Reading mutations in a minibinder against a Methylomonas transmembrane protein

The surface the binder covers on this Methylomonas transmembrane protein is mostly helical, with nonpolar patches flanked by charged side chains. The binder has 72 residues and two helices. All structures and binding effects here are computed rather than measured, so they may be mistaken.

Target sequence: MRAARISAIRCRLIALWAMCWLAWPVAADSADAKIKAGYLFNFTRLVEWPTPGDEPLHVCVVGADAVVEQLGELASRDSKGRALQIWSGTEELQICQLLYIDGDSAMLPGLLQQTKSRAVLTVSDQHGFAARGGGIGFYREQDQIKVEINPQTVSGAQLKVNALLMEIARIVVPSKP

Starting binder: MEEPKRKMTPEEREKFLEFMQGQDKVIDSAYRDAEARGGDSPEARAERDRIVNNAWDAADEAMDRALEKYPN

Modelled complex:
């Protein structure tokens, strides 16, 4: 009797606790999304676009809502830096200056092709993205998210990358598609 | 892209990588402090935001110092 009633109370408390932990999926997804959003935010400071710096920088995120949320939190901070305008999806593709594409997005090849001739920093966690002609790829090494850069893609887009970013990046020679 | 005229030490490089990943010690501590706080009140949410925002402000100052030290 006592053990069964205690078990029922503990099951309710454990279920509520488990729902609190399960309802904190932002903690698990947001760990990777926070890291990627941090990188994207810092790219806006370490990459120079040919456009004037007094306009908001247009950042587009395709297929990664958690990254949009985390990047929005970063952009809401005290604006000593350049203001960001964040777009989710492809409706504003023609004004994107930084384009993050989820590596599992079926739109990735088409988006990469559509932005190829423009001053757009393309970023993705697709395996081998930089080698495939993307600008900056995320890759995982020892459970850490690191960056690789295709310098031909970046300079071909008329972008200048700060030496700080080049110091931590793996430099990738493009492969033929 | 030309290499920088001045190279980071391995320690500086690792610290900069952690900063870029949003894994700076101050930021990580701030998220742990915010996670440890409970409550759904507007004041509780604001306090968690303040803790995290203060850590990000410190990270922004660190970035500004690095850009001055290692210019293009």
């Amino acid at each position: 009797m006592r053990a069964a009633r205690i078990s029922a109370i503990r099951c309710r408390l454990i279920a509520l606790w488990a729902m609190c932990w399960l309802a904190w999926p932002v903690a698990a997804d947001s760990a990777d999304a926070k890291i990627k959003a941090g990188y994207l935010f810092n790219f806006t400071r370490l990459v120079e676009w040919p456009t004037p710096g007094d306009e908001p920088l247009h950042v587009c995120v395709v297929g990664a809502d958690a990254v949009v949320e985390q990047l929005g939190e970063l952009a809401s901070r005290d604006s000593k830096g350049r203001a960001l305008q964040i777009w989710s999806g492809t409706e504003e593709l023609q004004i994107c200056q930084l384009l993050y594409i989820d590596g599992d997005s079926a739109m990735l090849p088409g988006l990469l092709q559509q932005t190829k001739s423009r001053a757009v920093l393309t970023v993705s966690d697709q395996h081998g993205f930089a080698a495939r002609g993307g600008g900056i790829g995320f890759y995982r090494e020892q459970d850490q998210i690191k960056v690789e850069i295709n310098p031909q893609t970046v300079s071909g887009a008329q972008l200048k990358v700060n030496a700080l970013l080049m110091e931590i990046a793996r430099i990738v020679v493009p492969s033929k598609p | 892209m030309e290499e920088p005229k001045r190279k980071m030490t391995p320690e500086e490089r690792e610290k900069f990588l952690e900063f870029m990943q949003g894994q700076d010690k101050v930021i990580d501590s701030a998220y742990r402090d915010a996670e440890a706080r409970g409550g759904d009140s507007p004041e509780a949410r604001a306090e968690r935001d303040r803790i995290v925002n203060n850590a990000w402000d410190a990270a922004d100052e660190a970035m500004d110092r690095a850009l001055e030290k290692y210019p293009n």

Every mutation is in the binder. Each mutant is built on and compared with the reference, the best design so far.

Does A66F improve predicted binding, or is it a liability?

Result: It improves predicted binding. In helix 2, alanine only grazes the target's L164, while phenylalanine rests against it, plausibly burying more nonpolar surface. Elsewhere, binder D57 gains a salt bridge to target R77, and binder Q21 loses its hydrogen bonds. This mutant becomes the reference.

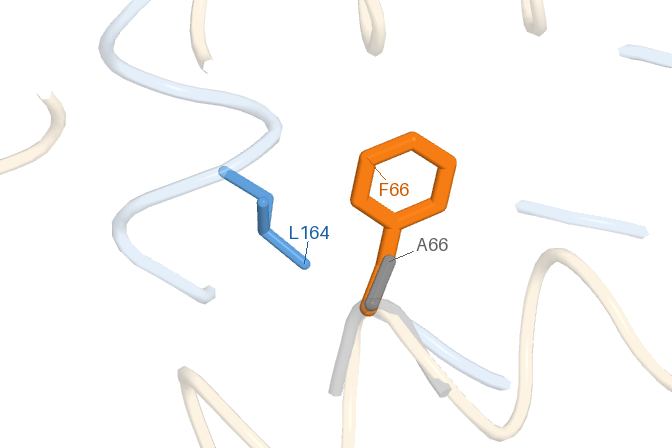
A66F beside target L164, with the old side chain gray, the new one orange and target residues blue. Only one of the repeated predictions is pictured each time, with dashes for its possible hydrogen bonds; the text goes by what most predictions agree on, which may be fewer bonds.

Is R13S predicted to be harmful or helpful to the complex?

Result: Neither; roughly neutral. The helix 1 arginine forms a salt bridge with the target's E167, whereas serine hardly reaches E167 or I168. That bridge seems dispensable, perhaps because water competes for the charges. The reference stays.

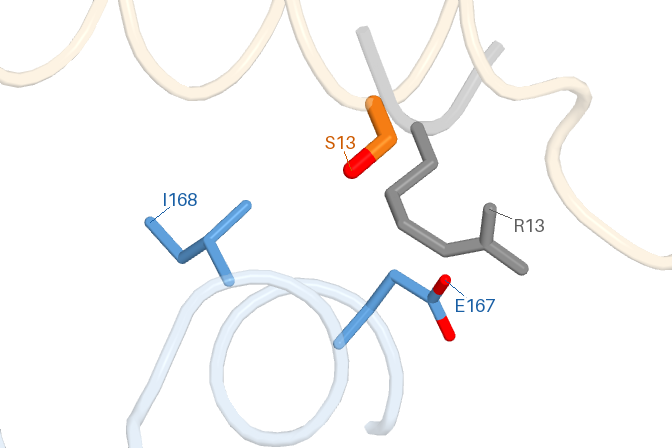
R13S with target E167 and I168.

Quick check on F16L: predicted gain, loss, or wash?

Result: A large loss. The helix 1 phenylalanine lies against the target's L46, L164 and I168, and with leucine the model cannot place the binder reliably. Leucine is also nonpolar, so the ring's size and shape probably matter. F16 stays.

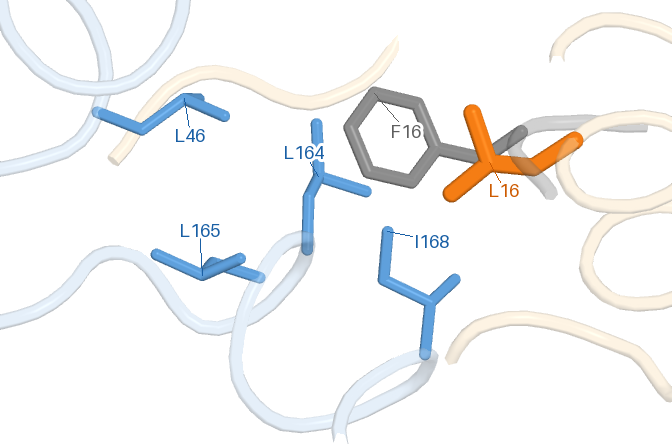
F16L with target L46, L164, L165 and I168.

With M20S, D28E and N53G together, is predicted binding stronger or weaker?

Result: Much weaker. In helix 1, M20 touches the target's Y39, N42, L46 and I168, but serine merely brushes I168. Binder E28 loses the aspartate's salt bridge to target K34, and position 53 remains marginal to target R77. Lost methionine packing is a likely cause, though no mutation is isolated. All are dropped.

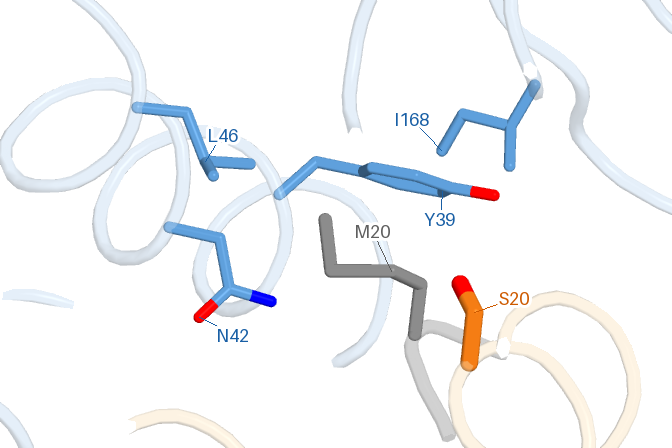
M20S with target Y39, N42, L46 and I168.

Do M8A, R13Y and F16Y improve predicted binding, or are they a liability?

Result: They are a severe liability, leaving no dependable model of the complex. Binder M8, in the opening loop, normally meets the target's L164 and E167, beside the contacts of R13 and F16. Disturbing this whole cluster may be too much, but blame cannot be divided. The reference stands.

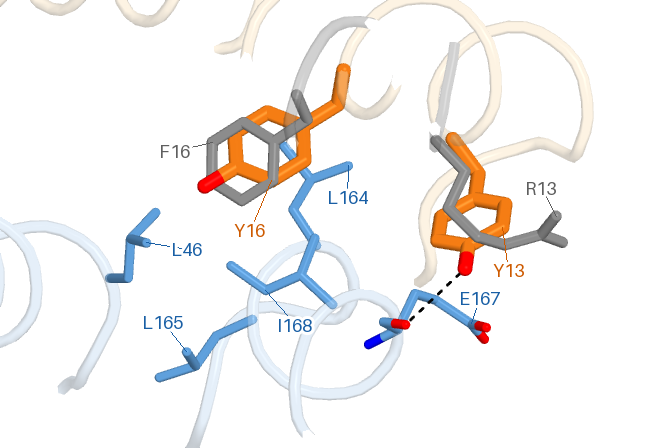
F16Y and R13Y with target L46, L164, L165, E167 and I168.

Is N53D harmful or helpful to the modelled complex?

Result: Neither; about neutral. Both side chains at this helix 2 position scarcely touch the target's R77, so the added negative charge probably has little to act on. N53 is kept.

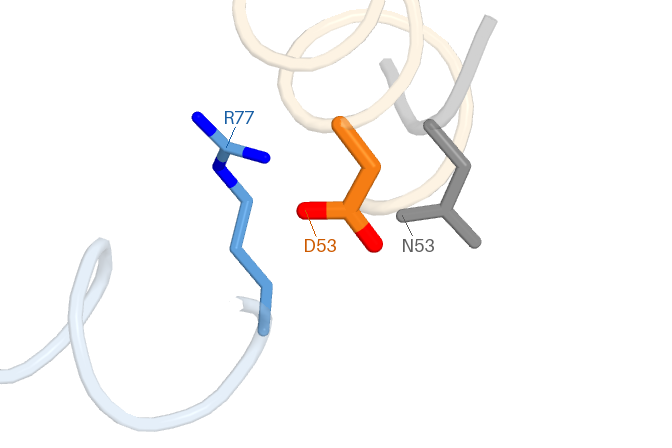
N53D with target R77.

Taking W56F and D57N together: predicted gain, loss, or wash?

Result: A gain. In helix 2, phenylalanine keeps tryptophan's contacts with the target's L74 and R77. N57 gives up the salt bridge to R77 and just skims target S79, while binder Y31 and V52 newly engage R77. The smaller ring may let that arginine settle differently, but neither mutation is tested alone. Both enter the reference.

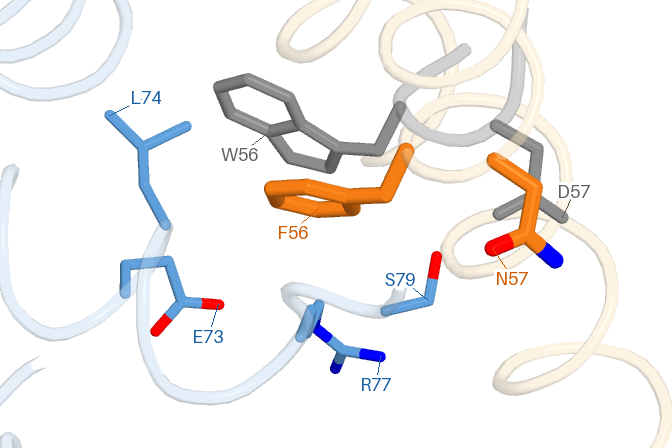
W56F and D57N with target E73, L74, R77 and S79.

Pick the word for predicted binding with Q21V, Y70M and N72Y: stronger or weaker?

Result: Far weaker. In helix 1, V21 trades a hydrogen bond to the target's I145 backbone for contact with its I35 and Y39. In the binder's tail, M70 still meets target L164 but loses a backbone hydrogen bond to N162, and Y72 loses asparagine's bonds to target R45 and N162. New nonpolar contact apparently fails to replace these polar links. None is kept.

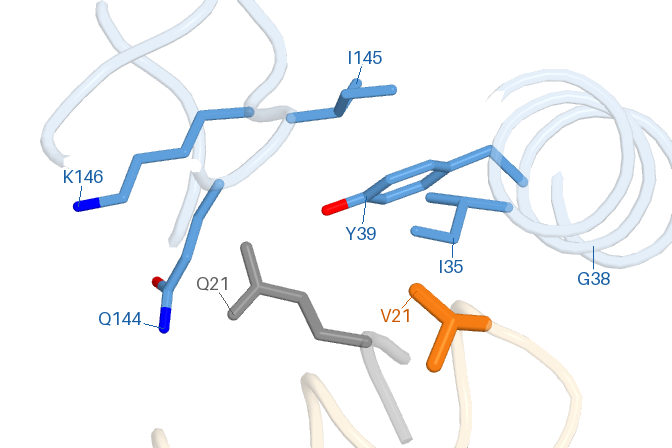
Q21V with target I35, G38, Y39, Q144, I145 and K146.

Do N53W and P71H improve binding in the model, or are they a liability?

Result: They are a major liability. Binder N53 now hydrogen bonds to the target's R77, whereas tryptophan only leans on it. Position 71 barely reaches target N162 either way. Binder Y31 also loses R77, and F66 loses target L164. Added bulk or a looser tail could be responsible. Both are discarded.

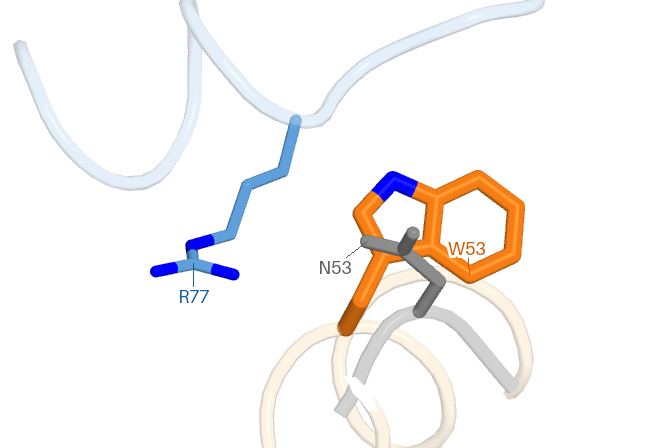
N53W with target R77.

Are F16Y and E61D predicted to be harmful or helpful?

Result: Very harmful. Y16 keeps the target's L164 and I168 but loses L46, and binder M63 loses target R45 and L46. A new salt bridge from D61 in helix 2 to target K80 does not compensate. A hydroxyl may suit this nonpolar patch poorly, although F16Y is never tested alone. The reference holds.

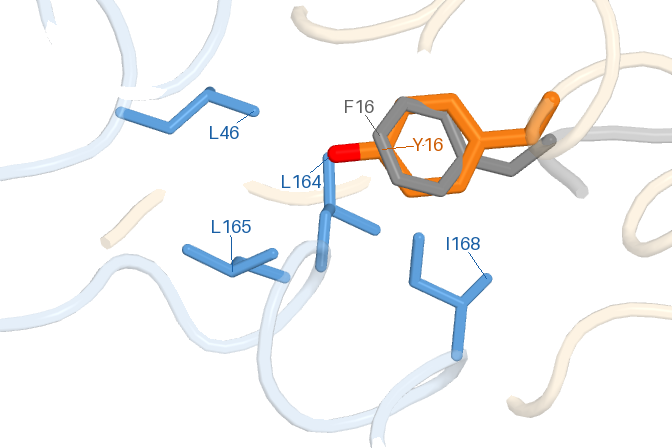
F16Y with target L46, L164, L165 and I168.

And Y70Q: an expected gain, loss, or wash?

Result: A heavy loss. Glutamine still touches the target's L164, but the backbone hydrogen bond to its N162 disappears, as do binder N72's contacts with target R45 and E48. Methionine lost the same backbone bond, which suggests that the tyrosine ring holds the tail in position. Y70 stays.

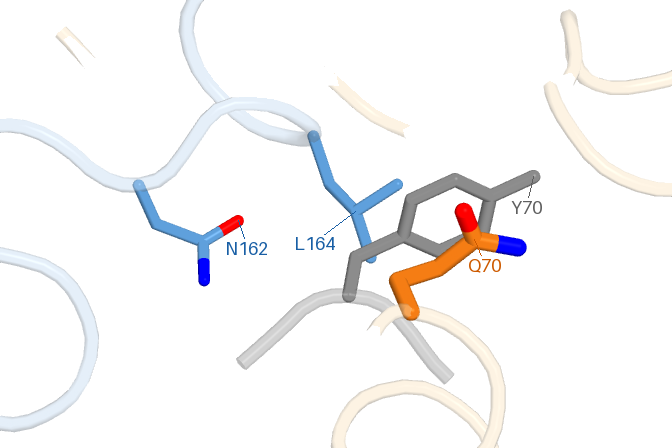
Y70Q with target N162 and L164.

With Q23T, R32E and A59V, is binding predicted to be stronger or weaker?

Result: Stronger. In helix 1, T23 keeps the hydrogen bond to the target's N42 and also nestles against it. In helix 2, V59 comes just within reach of target F41, while position 32 has no lasting target contact before or after. Binder M20 gains target F43. A snugger fit may explain the improvement, but the credit belongs to the set, which joins the reference.

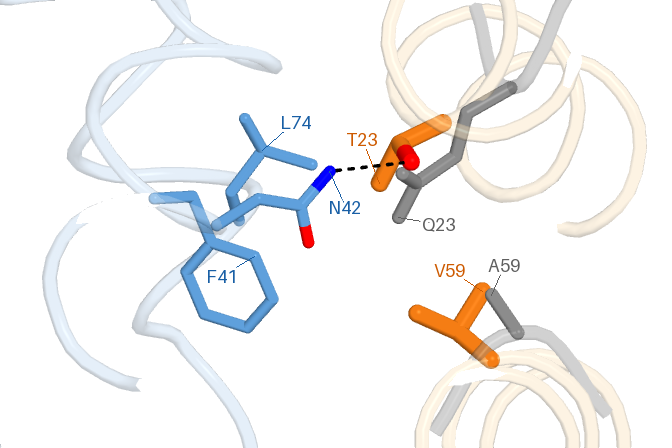
Q23T and A59V with target F41, N42 and L74.

Do R13Y and M20L improve predicted binding, or are they a liability?

Result: They are a serious liability. Y13 keeps the target's I168 but loses E167. L20 keeps target Y39 and N42 and gains I168, yet loses F43 and L46. Since serine is tolerated at 13, branched leucine may be fitting poorly where flexible methionine lies, though a clash from tyrosine remains possible. Neither is adopted.

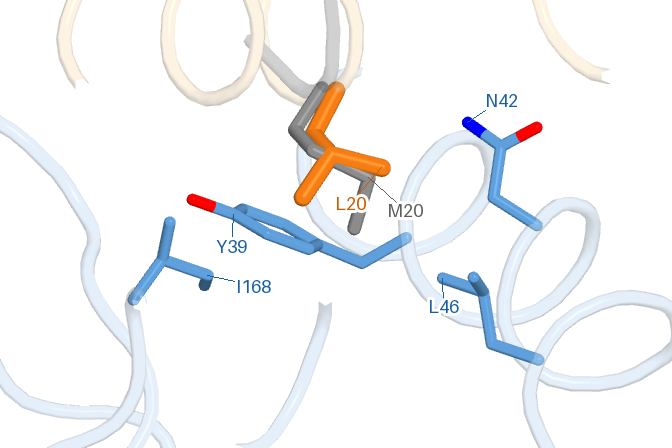
M20L with target Y39, N42, L46 and I168, the old binder laid onto the new pose.

On the current reference, is N53D expected to be harmful or helpful?

Result: Neither; again roughly neutral. A hydrogen bond to the target's R77 becomes a salt bridge. The cost of pulling a charge out of water may cancel the attraction. N53 remains.

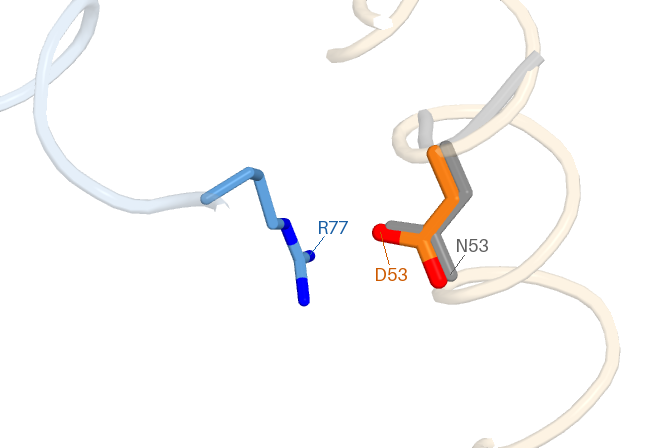
N53D with target R77.

Quick check on R13K, S29A and Y31F: predicted gain, loss, or wash?

Result: A wash. All lie in helix 1. K13 preserves the salt bridge to the target's E167 but loses I168, and position 29 makes no sustained target contact. F31 stays against target E73 without tyrosine's hydrogen bond to S76, which appears expendable here. The reference is unchanged.

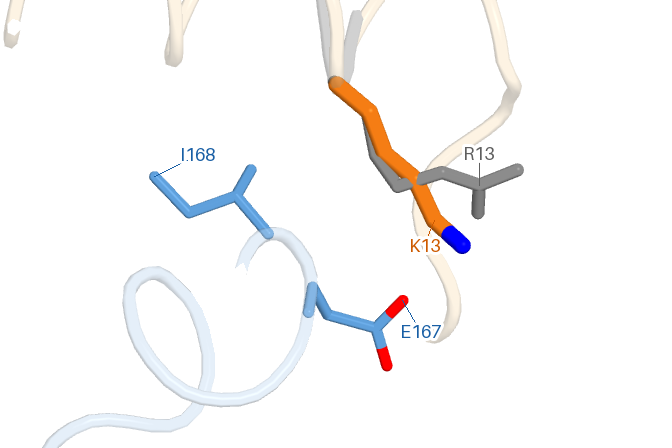
R13K with target E167 and I168.

The best design overall carries Q23T, R32E, W56F, D57N, A59V and A66F. It is predicted to bind far better than the start, with a confidently modelled interface.

Final binder: MEEPKRKMTPEEREKFLEFMQGTDKVIDSAYEDAEARGGDSPEARAERDRIVNNAFNAVDEAMDRFLEKYPN

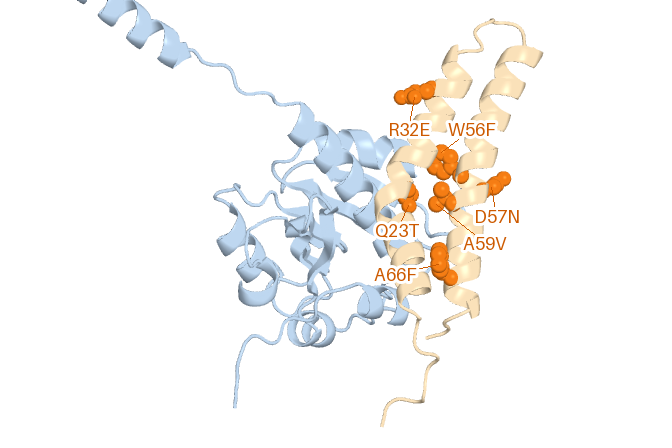
The final complex, with the target pale blue, the binder pale orange and side chains that differ from the start as orange spheres.

For this target, the predictions favor aromatic cover over its L46, L164 and I168 patch, supplied by binder F16, F66 and Y70. They also favor flexible methionine at 20 against target Y39, F43 and L46 and, as parts of improving sets, threonine at 23 beside target N42 and phenylalanine at 56 against target L74 and R77. Binder D60 and D64 pair with target R45, although neither is varied.

Position 13 accepts serine or lysine, and 53 accepts asparagine or aspartate, so a salt bridge alone is no promise of better predicted binding. The clearest things to avoid are leucine at 16 and glutamine at 70. Tyrosine at 13 or 16, serine or leucine at 20, and glycine or tryptophan at 53 are also suspect, though they appear only alongside other mutations.